Researcher: The site on this Streptomyces bacteriocin (Lactococcin_972) mixes aromatic rings, small polar residues and both kinds of charge across strands and loops. An antibody must cover the rings while compensating any polar groups it hides from water.

The target is: MEMKKMAAAVIAVAALTMSTPAFAGEIDAGTDGAYAWTSGSVRHYANIKDRSADGHPVKAQYSYPYFNDDVTTLWEKRGNGYSNKSAYHSSEIWRIKACEYINNWPDDCSGWDTD

The starting Fv is: VH: EVQLQQSGAELVRPGASVKLSCKASGYTFTSYDMHWVKQTPVHGLEWIGAITPGYGSTVYNQKFKGKATLTADISSTTAYMELRSLTSEDSAVYFCISGDEDDGFKYWGQGTTLTVSS VL: DIVMTQSPSSLAVSAGEKVTLSCKSSQSLLRPVLNENYLAWYQQKPGLSPTLLIYWGSTRDSGVPDRFTGSGSGTDFTLTITSVQAEDLAVYYCKQHYGGNTFGGGTKLEIK

In silico complex, binder last:
Amino acid sequence: MEMKKMAAAVIAVAALTMSTPAFAGEIDAGTDGAYAWTSGSVRHYANIKDRSADGHPVKAQYSYPYFNDDVTTLWEKRGNGYSNKSAYHSSEIWRIKACEYINNWPDDCSGWDTD
Amino acid sequence: EVQLQQSGAELVRPGASVKLSCKASGYTFTSYDMHWVKQTPVHGLEWIGAITPGYGSTVYNQKFKGKATLTADISSTTAYMELRSLTSEDSAVYFCISGDEDDGFKYWGQGTTLTVSS
Amino acid sequence: DIVMTQSPSSLAVSAGEKVTLSCKSSQSLLRPVLNENYLAWYQQKPGLSPTLLIYWGSTRDSGVPDRFTGSGSGTDFTLTITSVQAEDLAVYYCKQHYGGNTFGGGTKLEIK
Repeated sequence: MEMKKMAAAVIAVAALTMSTPAFAGEIDAGTDGAYAWTSGSVRHYANIKDRSADGHPVKAQYSYPYFNDDVTTLWEKRGNGYSNKSAYHSSEIWRIKACEYINNWPDDCSGWDTD
Repeated sequence: EVQLQQSGAELVRPGASVKLSCKASGYTFTSYDMHWVKQTPVHGLEWIGAITPGYGSTVYNQKFKGKATLTADISSTTAYMELRSLTSEDSAVYFCISGDEDDGFKYWGQGTTLTVSS
Repeated sequence: DIVMTQSPSSLAVSAGEKVTLSCKSSQSLLRPVLNENYLAWYQQKPGLSPTLLIYWGSTRDSGVPDRFTGSGSGTDFTLTITSVQAEDLAVYYCKQHYGGNTFGGGTKLEIK
């Protein structure tokens, strides 16, 4: 029995599809249970917030510099409502995504946001 | 204790260039961007831009592109702002600022007064 | 570009009075997913550098007296000073960092 009527689902979907426009200097990505964003005018920090009800660990994945596809990971494992922020890195983050880790299953990830 | 010590007042002629300095101490210089702000009575405070010490990447307020050039020297923990093609509109007090924007602009230098006069 | 508008441009009050300073942005500074406002308040006393009072709209910086309160959300923000003291003579600036950094024009507070 779900109090999640289509209106509630639409609101949740609208919240996900109505991600705010990219801030000048910030990029972001999210799933139902994970939200990742950059901060700083030059995008020196990655941030990750757990919004999953089941408490699966979440992570941000992000890359430095623009033409390098190497992936760096920032975990948040404390559960729903917690967030974590990376150390300062001198290079600018050019892409970020959010993932929910599911034990023994593929991660549930957003697409990359590059701008 | 975090300190940003800016260079002394400058009196320069129109058309010249000037390079202002900001010596940082009391923290790891490469762990925060250095921001620069212009203050005039007419326009108040205006953000000029920021530099990442070490890596050297910069971001500028569009208004100041072409006017300001930001650099930094890790070995002396000093940030610089060069202003070129000076006019009377460039007369102002200039501040350097160290910090994370999410925590607010916490640490300000004492300011450098630039006077551009014939 | 985000335009920040402060009002009034100046005011004079007696010590002990309550003052309310307004800051309005041309677009929302609220990031809905985070429920955070990208707004800060600064105080600049005569002849000195600005100092941080409030960040994230309402979080008081350490050491700032509790008579300074930031409030508001979205496009409308308020700095309230209860029981103004002589040492509060300053220009007060708001600043956004939602997109770049933009200061308001400032409000000059004088004590009668």

Modeller: Every structure and binding effect here comes from prediction, not measurement. H: and L: mark the antibody's heavy and light chains, each numbered sequentially; residues without a prefix belong to the target.

Researcher: What does L:Y98A do?

Modeller: This CDR-L3 tyrosine has no consistent partner, and the mutation is predicted to be neutral. The pose shifts, bringing the alanine and L:Y38 against F23 while L:L34 leaves Y35. Gain and loss may cancel, and the starting design stays.

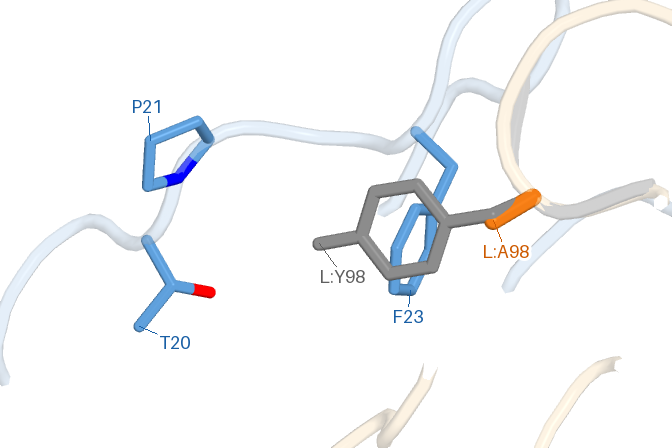
L:Y98A near P21 and F23, with the old side chain gray, the new one orange and target residues blue. Throughout, dashed lines are the polar contacts of just the one model drawn; only those that persist from model to model count as bonds in the text.

Researcher: And H:Y32W/H:D33S/L:R31L?

Modeller: H:Y32 grazes Y45 and Y88, and H:D33 hydrogen-bonds to H44 and Y88. L:R31 forms salt bridges with E26 and D28 and a hydrogen bond with Y35. Computed binding goes down, and no reliable pose emerges. Losing those polar partnerships is a plausible cause, though the mutations cannot be separated.

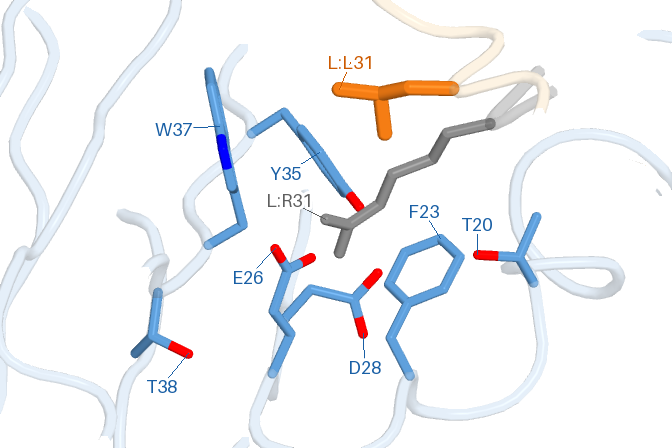
L:R31L overlaid on the earlier pose, near E26, D28 and Y35.

Researcher: How about H:T52D/H:D100R/L:Y38R?

Modeller: H:T52 hydrogen-bonds to H44, H:D100 pairs with K85, and L:Y38 hydrogen-bonds to E26. This mutant is predicted to bind more weakly. Its placement is uncertain, but repulsion between H:R100 and K85 could contribute.

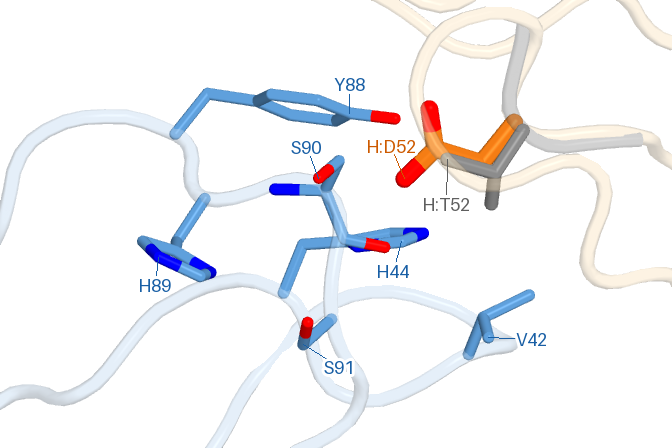
H:T52D overlaid on the earlier pose, near H44 and S90.

Researcher: What happens with L:G100K?

Modeller: The glycine only brushes A24, and predicted affinity is essentially unchanged. Lysine skims F23 and A24, apparently finding no partner for its charge, and is not kept.

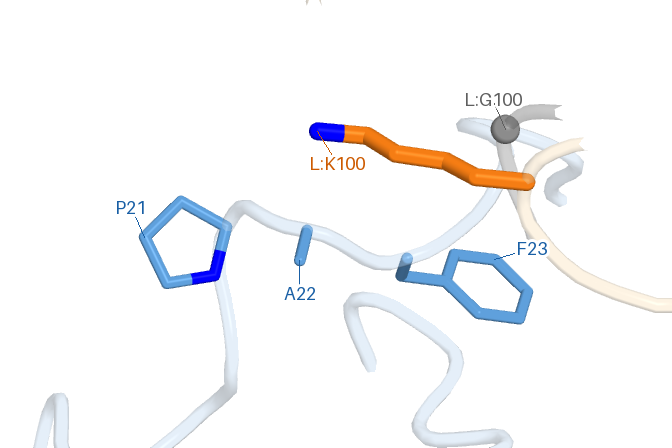
L:G100K beside P21, A22 and F23.

Researcher: What about L:R31K?

Modeller: The CDR-L1 arginine reaches E26, D28 and Y35. With lysine, predicted affinity rises, making this the best design so far. Only the E26 salt bridge remains, while H:V59 gains contact with S41. These contacts do not readily explain the improvement.

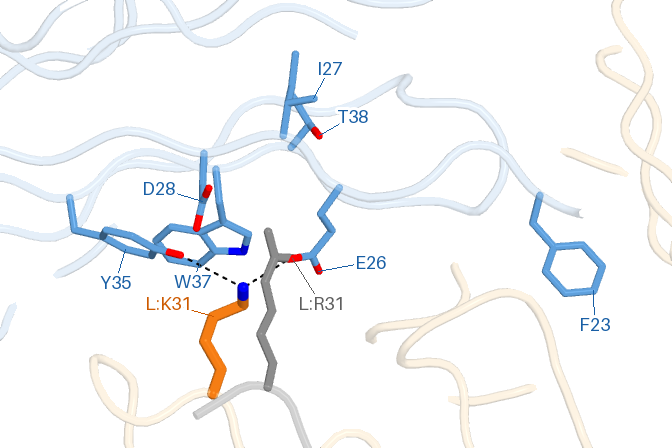
L:R31K among E26, D28, Y35 and W37.

Researcher: On that background, H:D103Y/L:V33Y/L:Y98A?

Modeller: Only L:V33 has a steady partner, Y35. The combination is predicted to be beneficial, and all three carry forward. L:Y33 lies against Y35 and R51 with a backbone hydrogen bond to K49, L:A98 meets F23, and H:Y103 grazes K85. The pose shifts, so CDR-H3 gains G40 while H:W47 loses F23 and S41. Added packing may help, but no single mutation earns the credit, and L:Y98A alone is neutral in the starting design.

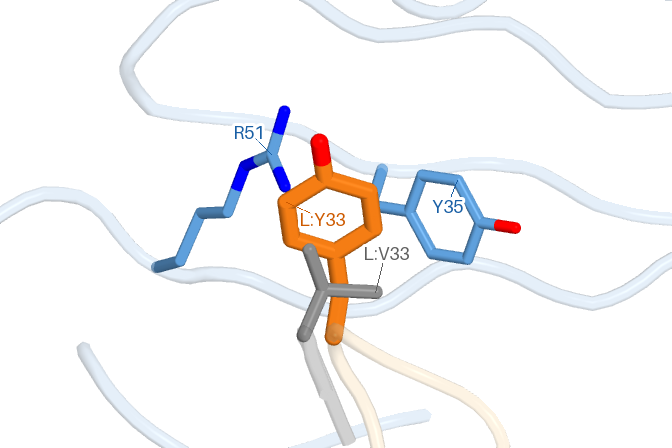
L:V33Y beside Y35 and R51.

Researcher: What does H:D100Y do?

Modeller: This CDR-H3 aspartate rests on Y45 and forms a salt bridge with K85. Predicted affinity falls sharply, leaving no dependable pose. Tyrosine removes the charge and adds bulk, suggesting that a small acid suits this spot, consistent with the earlier arginine mutant.

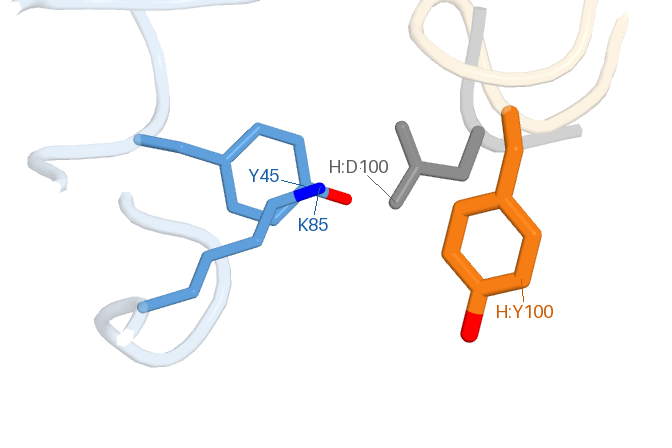
H:D100Y beside Y45 and K85.

Researcher: And next door, H:E101Y?

Modeller: The glutamate lies against G40 and S41, hydrogen-bonding to the serine's side chain and backbone. Computed binding goes up, so the mutation is kept. Tyrosine covers the same residues without those bonds, while H:D33 gains a hydrogen bond to S41 and the light chain adds packing on A24 and E26. A flat ring may suit the backbone that glycine leaves accessible.

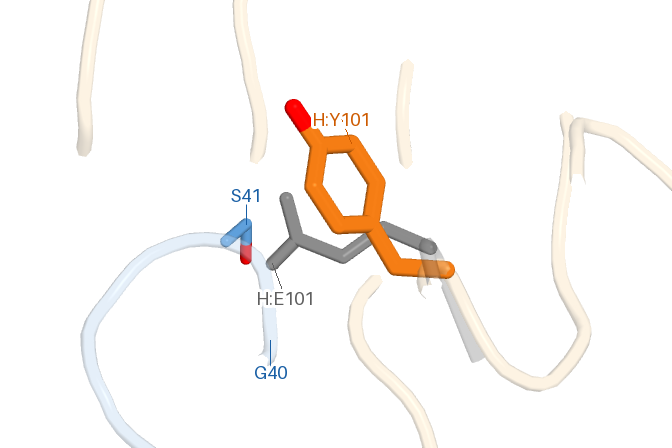
H:E101Y beside G40 and S41.

Researcher: How does H:D33Y/H:Y103K/L:P32K fare?

Modeller: H:D33 now hydrogen-bonds to S41, H44 and Y88, H:Y103 skims K85, and L:P32 sits against F23. The mutant is predicted to bind far more weakly and cannot be placed reliably. Both mutants replacing H:D33 lose ground, which hints that its network matters, although neither isolates it.

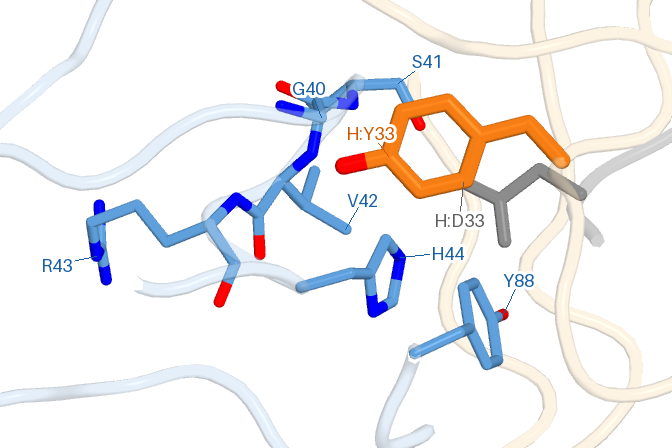
H:D33Y overlaid on the earlier pose, near S41, H44 and Y88.

Researcher: What about H:P53G/H:Y55D/L:Y33F?

Modeller: H:P53 brushes Y88, H:Y55 rests on S90, and L:Y33 on Y35. Computed binding goes down steeply. L:F33 keeps Y35 and adds M18 and T20, but H:D55 hardly reaches S90 and S91, and the hydrogen bonds from H:T52 to H44 and L:K31 to Y35 disappear. Losing both a ring and a rigid proline may loosen CDR-H2.

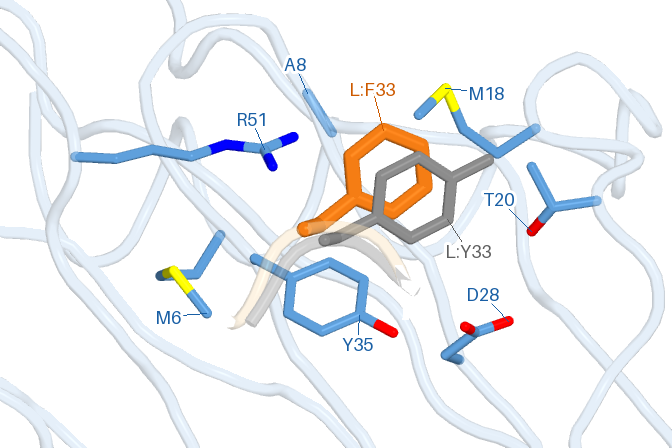
L:Y33F near M18, T20, Y35 and R51.

Researcher: And H:D102W?

Modeller: The aspartate hydrogen-bonds to S39 and the G40 backbone and pairs with K85. The mutation is predicted to be strongly deleterious, with no trustworthy pose. Tryptophan cannot replace a carboxylate's interactions and is probably too large here.

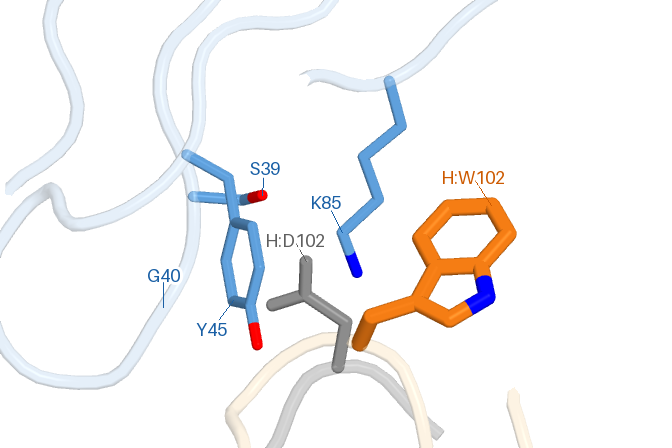
H:D102W overlaid on the earlier pose, near S39, G40 and K85.

Researcher: What happens with H:Y101R?

Modeller: The tyrosine covers G40 and S41. Predicted affinity falls a long way, and the complex is poorly defined. Since glutamate and tyrosine are both accommodated, the trouble may be a positive charge between the two aspartates that engage K85.

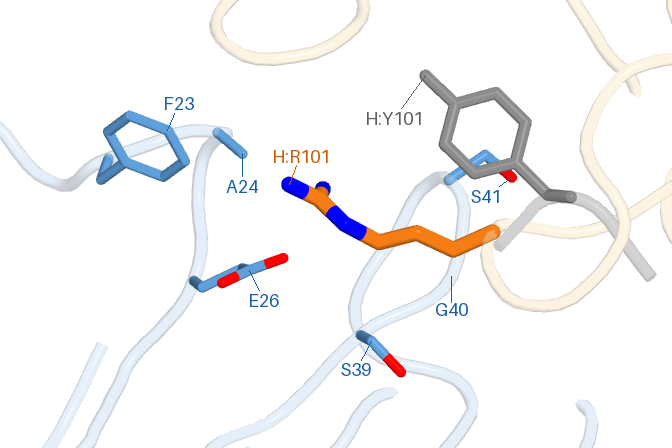
H:Y101R overlaid on the earlier pose, near S39, G40 and S41.

Researcher: How about H:T52S/L:K31R/L:Y33V?

Modeller: H:T52 hydrogen-bonds to H44 and touches S90. L:K31 by now contacts F23, E26, Y35 and W37, and L:Y33 lies on Y35. The mutant is predicted to bind more tightly and becomes the best design so far.

H:S52 hydrogen-bonds to Y88 and the S90 backbone, and H:Y55 gains a backbone hydrogen bond to S90. L:R31 bridges both E26 and D28, while L:V33 keeps Y35. Serine may fit the loop more closely, but its share is not isolated. Both light-chain mutations restore starting residues, so the preference between lysine and arginine may depend on context.

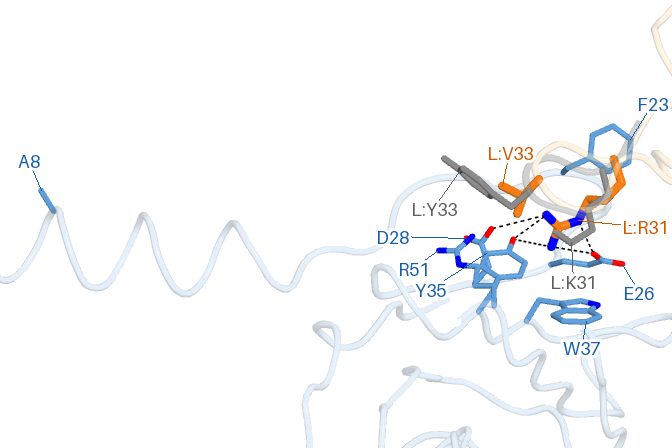
L:K31R/L:Y33V near F23, E26, D28 and Y35.

Researcher: From there, H:S31V/L:L30M/L:A98F?

Modeller: H:S31 grazes Y45 and Y88, and L:L30 grazes F23. L:A98 sits against F23 and shares a backbone hydrogen bond with A24. Computed binding goes down greatly, without a credible pose. Phenylalanine might crowd this close approach, although the starting pose tolerates tyrosine there, so the cause is uncertain.

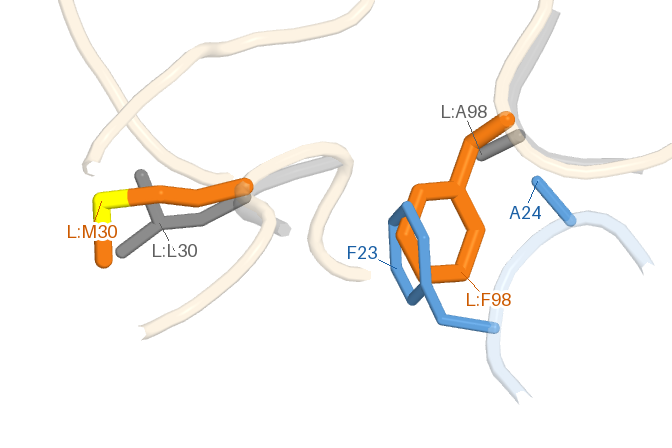
L:A98F/L:L30M overlaid on the earlier pose, near F23 and A24.

Researcher: What does H:S31K/H:Y55Q/L:V33F do?

Modeller: H:S31 lies at the edge of Y45 and Y88, H:Y55 covers S90 and S91, and L:V33 touches Y35. The set is predicted to be highly deleterious. H:K31 and L:F33 keep similar contacts, whereas H:Q55 retains S90 packing but loses S91 and the backbone hydrogen bond. That tentatively points to the missing tyrosine, as in the H:Y55D mutant.

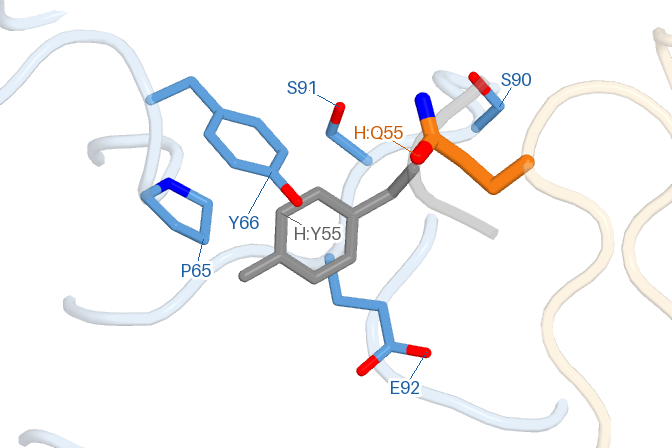
H:Y55Q near P65, S90 and S91.

Researcher: And H:S52R/L:S28L/L:L29I?

Modeller: H:S52 hydrogen-bonds to Y88 and S90, while both light-chain residues merely brush F23. The mutant is predicted to bind much more weakly, and its pose is unresolved. Arginine may overfill a space suited to serine or threonine, though altered CDR-L1 shape could also contribute.

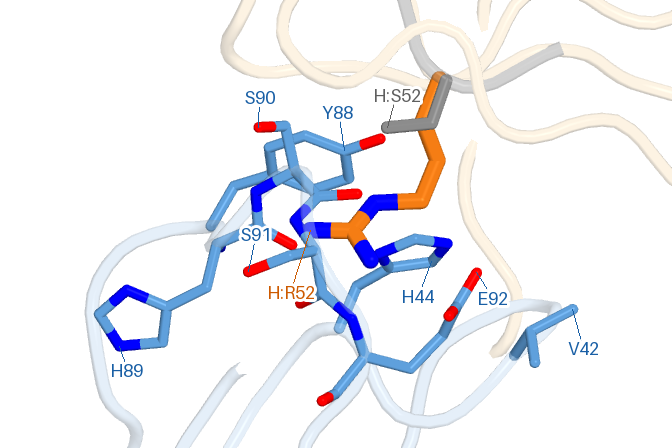
H:S52R overlaid on the earlier pose, near H44, Y88 and S90.

Researcher: Which design comes out best overall?

Modeller: The one carrying H:T52S/H:E101Y/H:D103Y/L:Y98A, which is predicted to bind far more tightly than the start, with a confidently modelled interface.

Its sequence is: VH: EVQLQQSGAELVRPGASVKLSCKASGYTFTSYDMHWVKQTPVHGLEWIGAISPGYGSTVYNQKFKGKATLTADISSTTAYMELRSLTSEDSAVYFCISGDYDYGFKYWGQGTTLTVSS VL: DIVMTQSPSSLAVSAGEKVTLSCKSSQSLLRPVLNENYLAWYQQKPGLSPTLLIYWGSTRDSGVPDRFTGSGSGTDFTLTITSVQAEDLAVYYCKQHAGGNTFGGGTKLEIK

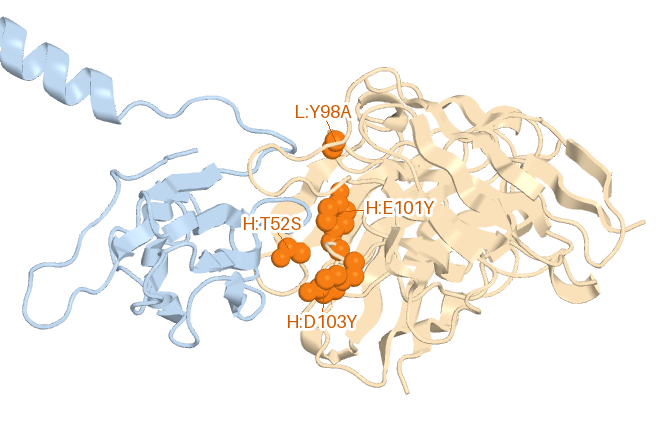
The final complex, with the target pale blue, the binder pale orange and side chains that differ from the start as orange spheres.

Researcher: So what does this target want from a binder?

Modeller: The predictions favor short acids at H:100 and H:102 to engage K85, with tyrosine between them over G40 and S41. Single mutations support all three choices. Combined mutations suggest, less firmly, aspartate at H:33 for S41, H44 and Y88, a small hydroxyl side chain at H:52, and tyrosine at H:55 against S90 and S91.

On the light chain, they favor a positive residue at L:31 facing E26 and D28, nonpolar packing from L:33 and L:34 around Y35 and W37, tyrosine at L:38 for E26, and, in the final pose, alanine at L:98 beside F23. They argue against bulky replacements for the interface aspartates, positive charge at H:100 or H:101, and probably large side chains where the binder closely approaches the target's backbone.